Client: The target is the DUF1330 domain-containing protein from Prosthecobacter.

Target sequence: MSHLIQLLLPLYANDQKPFPEEFHARVGAELTEKFGGLTAYTRSPAEGRWNDLGQDVRDEIIIYEVMTSSLDEPWWGRYRRTLEARFHQDEVIIRALPMQRL

Starting minibinder sequence: MIETIRLWRKEDEGNTILWAPAKSDEGFEANVFLDENEGFLHLEIFDVKAKEDAYIVELDKDGRPIREIINDPKAIDFAQEVIDRMRAAV

A model of the two together, with the target as the first chain:
Amino acid sequence: MSHLIQLLLPLYANDQKPFPEEFHARVGAELTEKFGGLTAYTRSPAEGRWNDLGQDVRDEIIIYEVMTSSLDEPWWGRYRRTLEARFHQDEVIIRALPMQRL
Amino acid sequence: MIETIRLWRKEDEGNTILWAPAKSDEGFEANVFLDENEGFLHLEIFDVKAKEDAYIVELDKDGRPIREIINDPKAIDFAQEVIDRMRAAV
Repeated sequence: MSHLIQLLLPLYANDQKPFPEEFHARVGAELTEKFGGLTAYTRSPAEGRWNDLGQDVRDEIIIYEVMTSSLDEPWWGRYRRTLEARFHQDEVIIRALPMQRL
Repeated sequence: MIETIRLWRKEDEGNTILWAPAKSDEGFEANVFLDENEGFLHLEIFDVKAKEDAYIVELDKDGRPIREIINDPKAIDFAQEVIDRMRAAV
């Protein structure tokens, strides 16, 4: 059984400043080392909400995708916590979707 | 030298996780978590001026490195101070 793993990570910190680009570069390097490759793309939140001051709220995300034939749950648990620390998130979303590679 | 540190505690799957962003007066920023149940600690130090990772370490419950990447040895003293603060907070 193969899985498509999706990691949803913010481009901007809670104070609306961008994270250093190295933080995302490190995610790419880590996933490449562990899984041999990845796909990443930016998702712009067209349905995003703004504060009442009319300020543009930066809530774009990067979605990282990897495919794997096995789930190393201890590793994913530690990696999720690593990402929560790096990106200052209370909860990082990581999804595992069953898939069939054709 | 730690200039600021914020400790944040969360229960996660039966474990207590401590997170702490920390900054030094020398331009290092640390992001760390400690899993109190397993005793596992993950620490990353970023050099803000160089825009590069300076030091990454993961320690087991006995304080032994499982993984360690040293790009800038000047970050090690700051790293040790962060580790000591995290372990004292439990």

Consultant: Every structure and every effect on binding discussed here is a computed prediction, not a measurement.

Client: After E to D at position 44, does the binder attach better than the starting design?

Consultant: No, it is predicted to attach less well. On the binder's fourth strand, E44 forms salt bridges with the target's R26 and R86. Aspartate keeps only the R86 bridge, probably because it is one carbon shorter. The starting design remains the current lead.

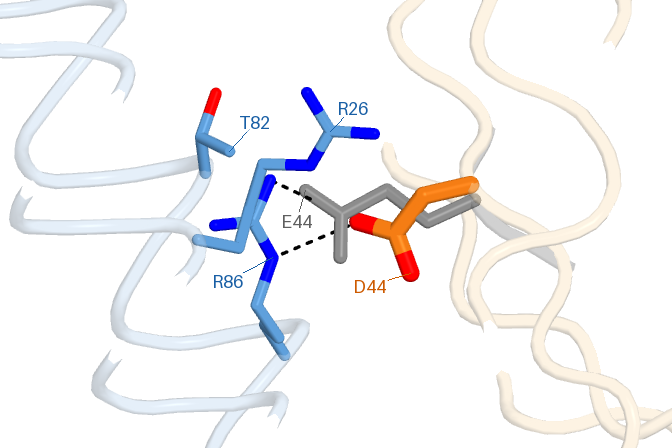
E to D at position 44, with the old side chain gray, the new one orange, and target residues R26, T82 and R86 blue. These views use one predicted model apiece and draw its polar contacts as dashes; the text counts only contacts that most of the models share.

Client: Say whether E to I at position 44 raises binding.

Consultant: It doesn't; it sharply lowers predicted binding, and no reliable binding arrangement emerges. Isoleucine cannot form either salt bridge, which suggests that pairing with the target's arginines outweighs any repulsion from its nearby E30.

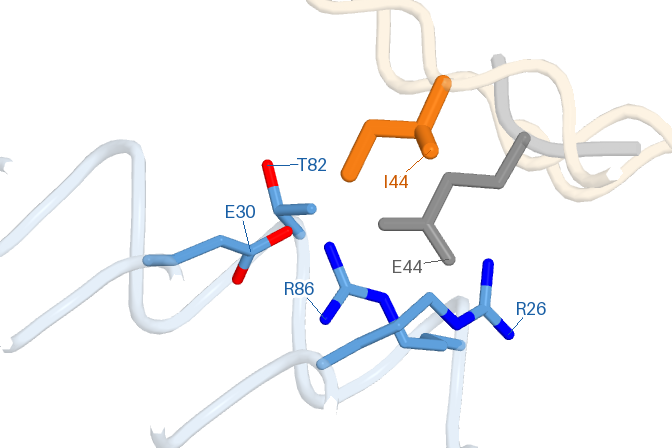
E to I at position 44, with target residues R26, E30, T82 and R86.

Client: Does D to F at position 53 make this a better binder?

Consultant: Yes, a far better one in the prediction. On the fifth strand, D53 pairs with the target's R26 but sits near its negatively charged E22. Phenylalanine lies against target residues E22, F23, R26 and R86. Relief of repulsion and broader packing plausibly repay the loss of the R26 bridges from both binder positions 53 and 44. This becomes the current lead.

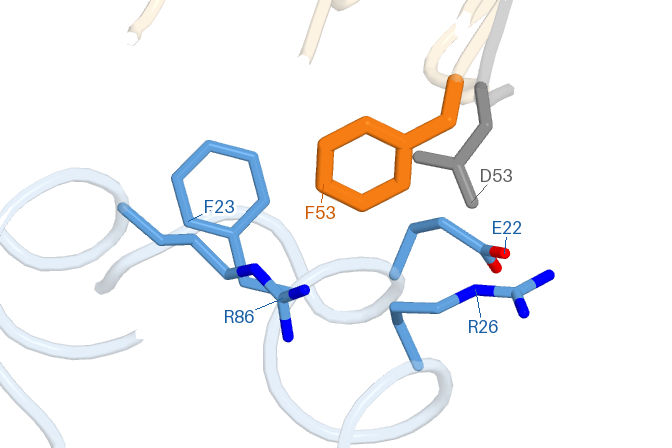
D to F at position 53, with target residues E22, F23, R26 and R86.

Client: Is the variant with D to Y at position 12, F to Q at position 33 and F to Y at position 46 better, worse or the same as the current lead?

Consultant: Much worse, as modelled. Y12 hydrogen-bonds to the target's R80 but gives up salt bridges with R80 and R81. Q33 touches target A85, whereas the old ring covered R78, R81 and T82. Y46 keeps its neighbours and adds a hydrogen bond to target E22. The losses around R81 may dominate, though no edit is isolated.

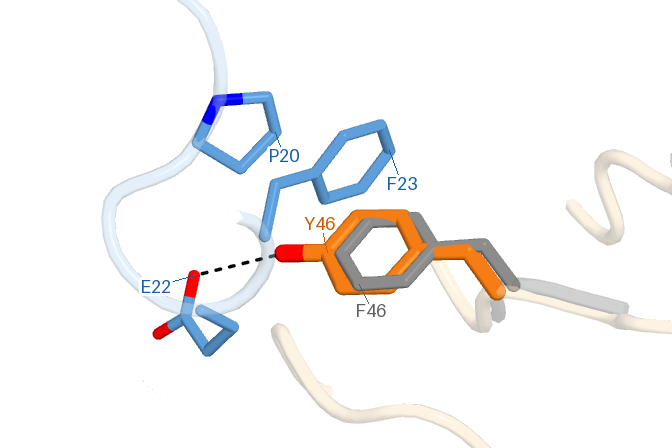
F to Y at position 46, with target residues P20, E22 and F23.

Client: What is the expected effect of N to W at position 15 with I to W at position 56?

Consultant: They are expected to diminish binding greatly. In the current lead, N15 grazes the target's R81 and I56 rests against its R26. Two bulky tryptophans may not fit, but the variant cannot be placed reliably, so contacts offer no explanation.

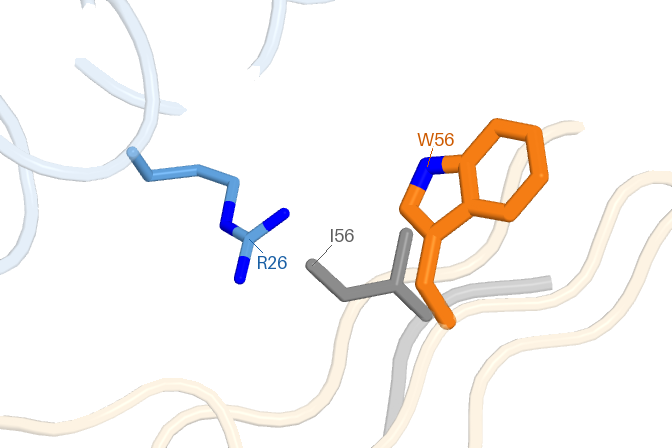
I to W at position 56 beside target R26, with the variant laid onto the earlier design's pose.

Client: Rate F to D at position 40 together with F to V at position 46.

Consultant: Very harmful, most likely, with no dependable complex predicted. Both rings project from the fourth strand, F40 onto the target's R78 and F46 onto its P20, E22 and F23. Aspartate could in principle pair with arginine, but neither replacement offers a ring's broad surface.

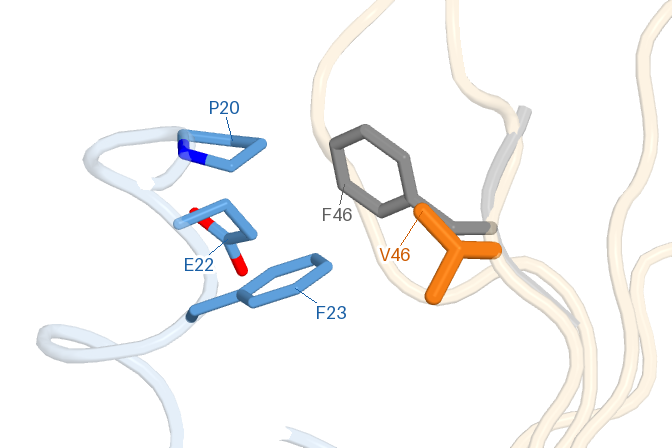
F to V at position 46, overlaid on the earlier pose, with target residues P20, E22 and F23.

Client: After N to H at position 15, F to Y at position 33 and K to R at position 51, does the binder attach better?

Consultant: Yes, it is predicted to attach better. H15 makes fuller contact with the target's R81. Y33, on the third strand, stays against target R81 and T82 and hydrogen-bonds to the backbone of R78. R51, like the lysine, only brushes target E22. The binder's H42 also gains a hydrogen bond to target T82. The credit cannot be divided, and all three edits enter the current lead.

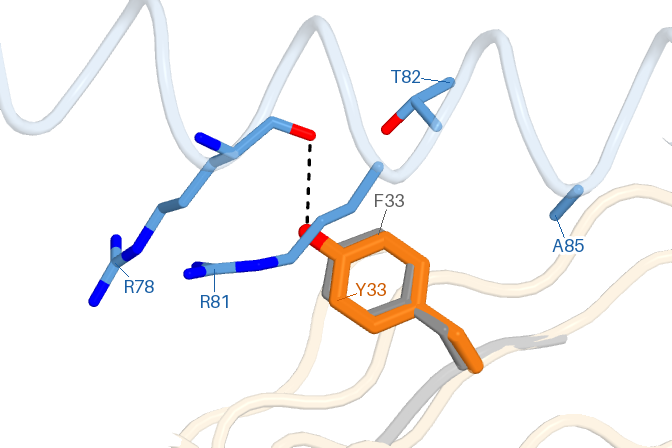
F to Y at position 33, with target residues R78, R81, T82 and A85.

Client: Say whether N to Y at position 31, H to Q at position 42 and F to W at position 46 raise binding.

Consultant: They don't; predicted binding falls steeply, leaving no trustworthy pose. In the current lead, N31 touches the target's A85 and R86 and hydrogen-bonds to its H88, H42 bonds to target T82, and F46 covers the patch around target F23. Larger side chains at 31 and 46 may crowd the interface.

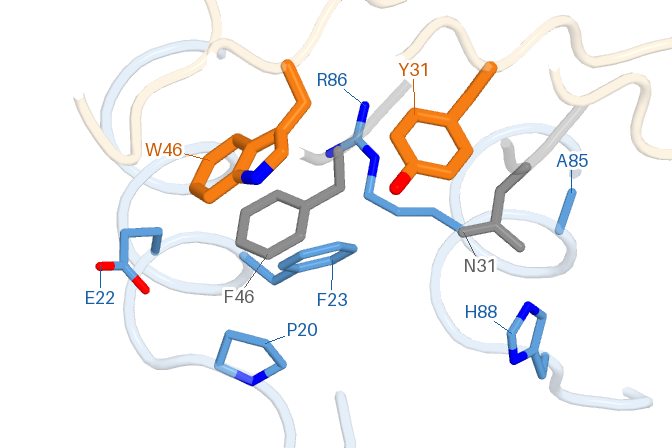
F to W at position 46 and N to Y at position 31, with target residues P20, E22, F23, A85, R86 and H88.

Client: Do H to S at position 42 and R to K at position 51 make this a better binder?

Consultant: No, it is modelled as about the same. Serine loses histidine's packing against the target's T82 but still hydrogen-bonds to it, so a small polar residue seems sufficient. Either basic residue at 51 merely skims target E22. Neither edit is carried forward.

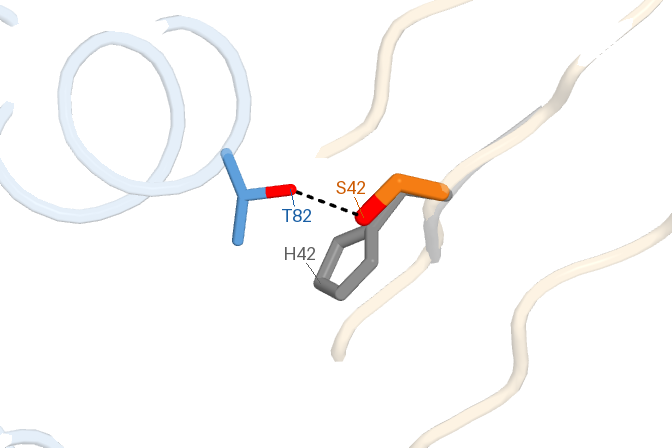
H to S at position 42, with target residue T82.

Client: Is the variant with F to I at position 46 and R to F at position 51 better, worse or the same?

Consultant: Far worse, by prediction. I46 reaches only the target's F23, losing P20 and E22. F51 picks up that proline, apparently without compensating. The salt bridge from binder D35 to target R81 also disappears.

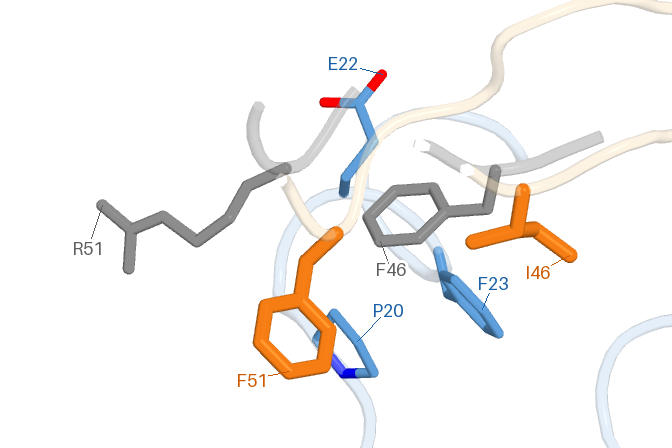
F to I at position 46 and R to F at position 51, with target residues P20, E22 and F23.

Client: What should I expect from H to E at position 15, F to K at position 46 and F to Y at position 53?

Consultant: Binding is expected to diminish greatly, and the binder sits differently. E15 and K46 hold no lasting target contact, while Y53 leaves the target's E22, F23 and R26 for its R81, E84 and A85. Putting a charge in place of the F46 ring may help unseat the original arrangement.

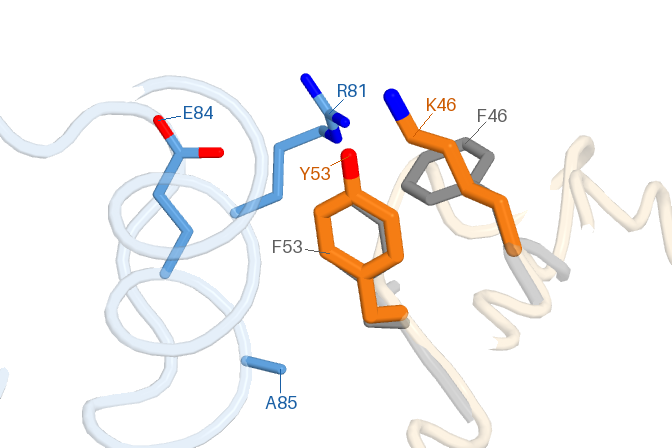
F to Y at position 53 and F to K at position 46, with the old binder laid onto the new pose, beside target R81, E84 and A85.

Client: Rate K to F at position 10.

Consultant: Very harmful, most likely; the prediction finds no convincing placement. K10, on the first strand, forms a salt bridge with the target's E84 in the current lead. Phenylalanine cannot, and a hydrophobic ring probably suits this charged area poorly.

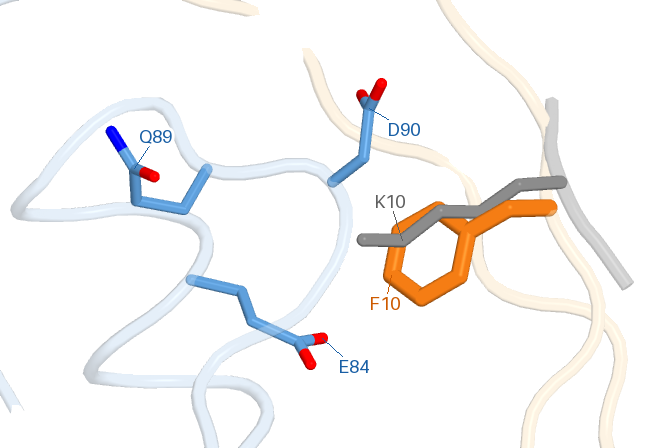
K to F at position 10, overlaid on the earlier pose, with target residues E84, Q89 and D90.

Client: After F to N at position 53 and I to V at position 69, does the binder attach better?

Consultant: No, it is predicted to attach about as before. N53 retains only the target's R26, and V69 loses a faint contact with that arginine, while the binder's E44 regains its bridge to it. Since neutral asparagine is tolerated here, the earlier gain at 53 may owe much to removing aspartate's charge. The current lead stays.

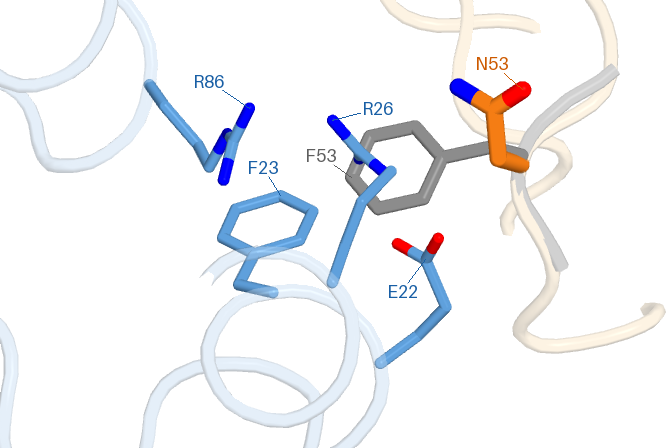
F to N at position 53, with target residues E22, F23, R26 and R86.

Client: Say whether D to Y at position 12 with N to W at position 31 raises binding.

Consultant: It doesn't; computed binding drops a long way. Y12 lies against the target's R80, R81 and E84 and hydrogen-bonds to E84, but both salt bridges go. W31 keeps the hydrogen bond to target H88 and extends to F23. The added surface seemingly cannot replace charge pairing, though either edit could be responsible.

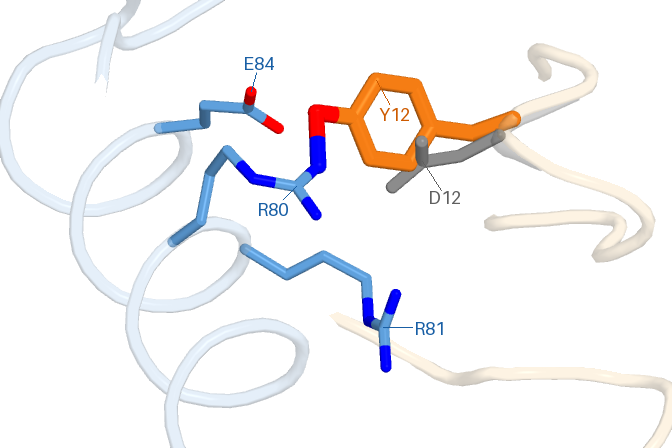
D to Y at position 12, with target residues R80, R81 and E84.

Client: Do N to I at position 31 and F to Y at position 53 make this a better binder?

Consultant: No, a much worse one, as predicted. I31 keeps the target's A85 but loses R86 and the hydrogen bond to H88, which its side chain cannot make. Y53 keeps target F23 and R26 but loses E22. The missing hydrogen bond is a plausible contributor.

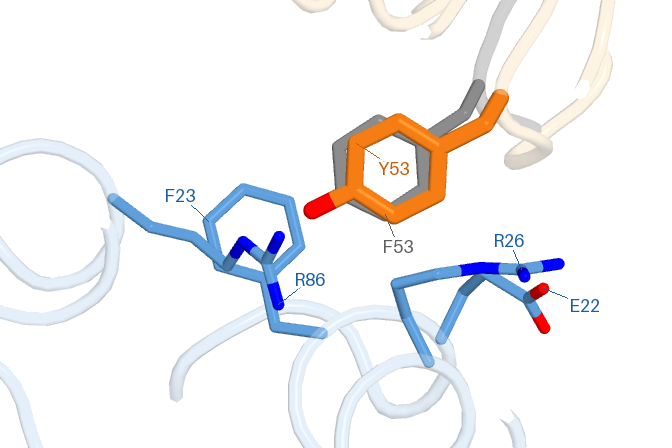
F to Y at position 53, with target residues E22, F23, R26 and R86.

Client: How does the variant with D to W at position 12, D to Q at position 35 and F to Y at position 40 compare with the current lead?

Consultant: It is predicted to be far worse, with no credible docking. The edits remove D12's salt bridges to the target's R80 and R81 and D35's to R81, and alter the ring against target R78. Taking two acids away from an arginine-rich helix is probably costly.

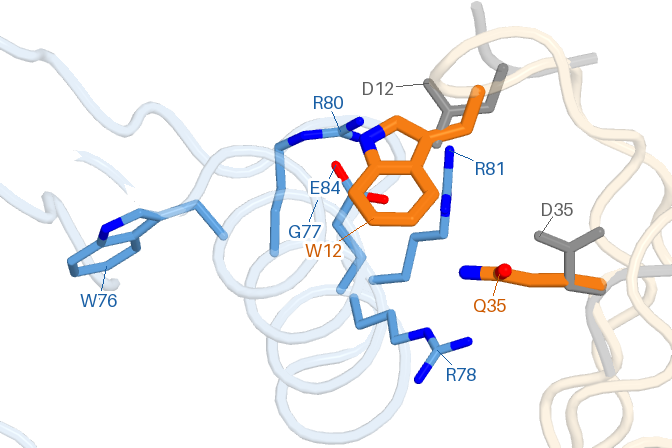
D to W at position 12 and D to Q at position 35, overlaid on the earlier pose, with target residues including R78, R80, R81 and E84.

Client: What is the expected effect of E to G at position 44?

Consultant: It is expected to diminish binding severely, and the pose becomes uncertain. Glycine removes the salt bridge to the target's R86 and may loosen the strand. Aspartate cost less than isoleucine in the earlier trials, so charge appears to matter most here, then reach.

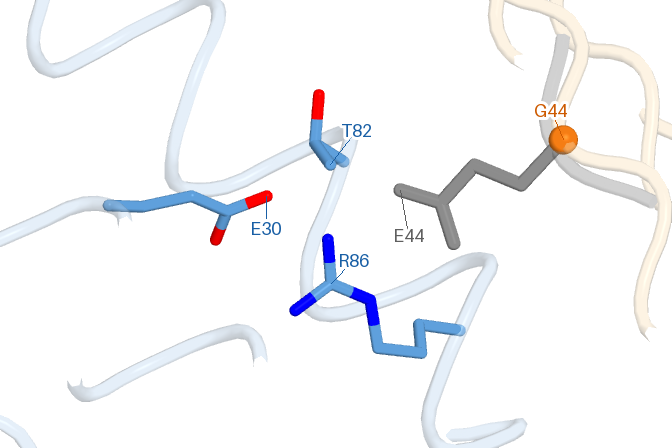
E to G at position 44, overlaid on the earlier pose, with target residues E30, T82 and R86.

Client: Rate N to L at position 31, Y to E at position 33 and E to D at position 44.

Consultant: Very harmful, most likely, with no reliable complex modelled. Leucine cannot hydrogen-bond to the target's H88, glutamate removes the ring against its R81 and T82, and aspartate shortens the reach toward its R86. Only the edit at 44 has a trial of its own, also unfavorable.

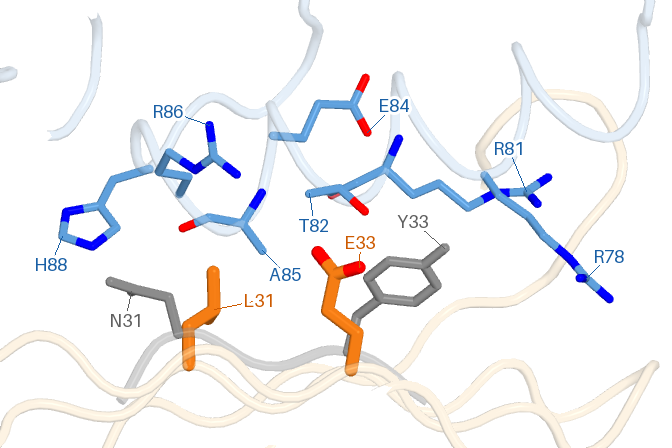
N to L at position 31 and Y to E at position 33, overlaid on the earlier pose, with target residues including R78, R81, T82 and H88.

Client: After P to R at position 21 and V to G at position 32, does the binder attach better?

Consultant: Yes, it is predicted to attach better. On the second strand, P21 has no lasting target contact, whereas R21 rests against the target's H88. G32, like the valine, hardly meets target A85. The binder's W19 gains contact with target R81, and its E44 and F53 settle against target R86, although some contacts go, including the bridge from binder K10 to target E84. The sheet may be seating differently, but neither edit is isolated. Both enter the current lead.

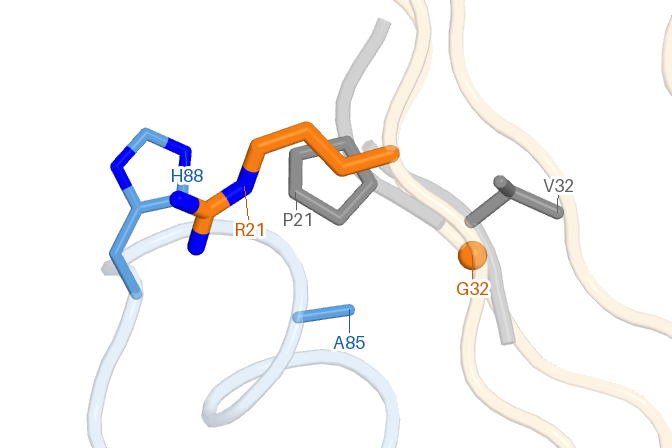
P to R at position 21 and V to G at position 32, with target residues A85 and H88.

Client: Which design is best overall?

Consultant: That one, with predicted binding far better than the start's. It carries N to H at position 15, P to R at position 21, V to G at position 32, F to Y at position 33, K to R at position 51 and D to F at position 53.

Final sequence: MIETIRLWRKEDEGHTILWARAKSDEGFEANGYLDENEGFLHLEIFDVKAREFAYIVELDKDGRPIREIINDPKAIDFAQEVIDRMRAAV

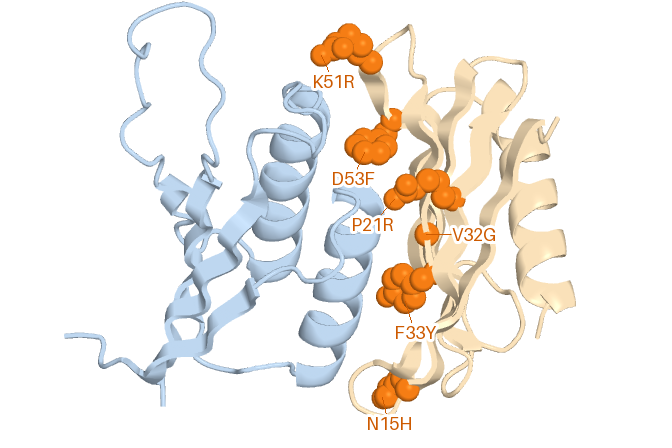
The whole final complex, target pale blue and binder pale orange, with side chains that differ from the start as orange spheres.

Client: What does this target want from a binder?

Consultant: The predictions favor acids facing its helical arginines: binder D12 for target R80 and R81, D35 for R81, and especially glutamate at 44 for R86. They also favor rings lying along those arginines, with binder F40 against R78, and W19 and Y33 against R81.

At the target's P20, E22 and F23 patch, they favor phenylalanine at binder position 46, though every replacement came with other edits. Position 53 appears to need an uncharged side chain: phenylalanine has the clearest support, and asparagine is tolerated in one pairing. Modest polar residues suit 31 and 42, facing target H88 and T82, and arginine at 21 is favored together with glycine at 32.

The predictions argue against shortening or neutralizing the acid at 44, aspartate at 53 and phenylalanine at 10. Combinations that trade salt bridges for bulk, or put large or hydrophobic residues at 31, also fare poorly, even when they add contacts.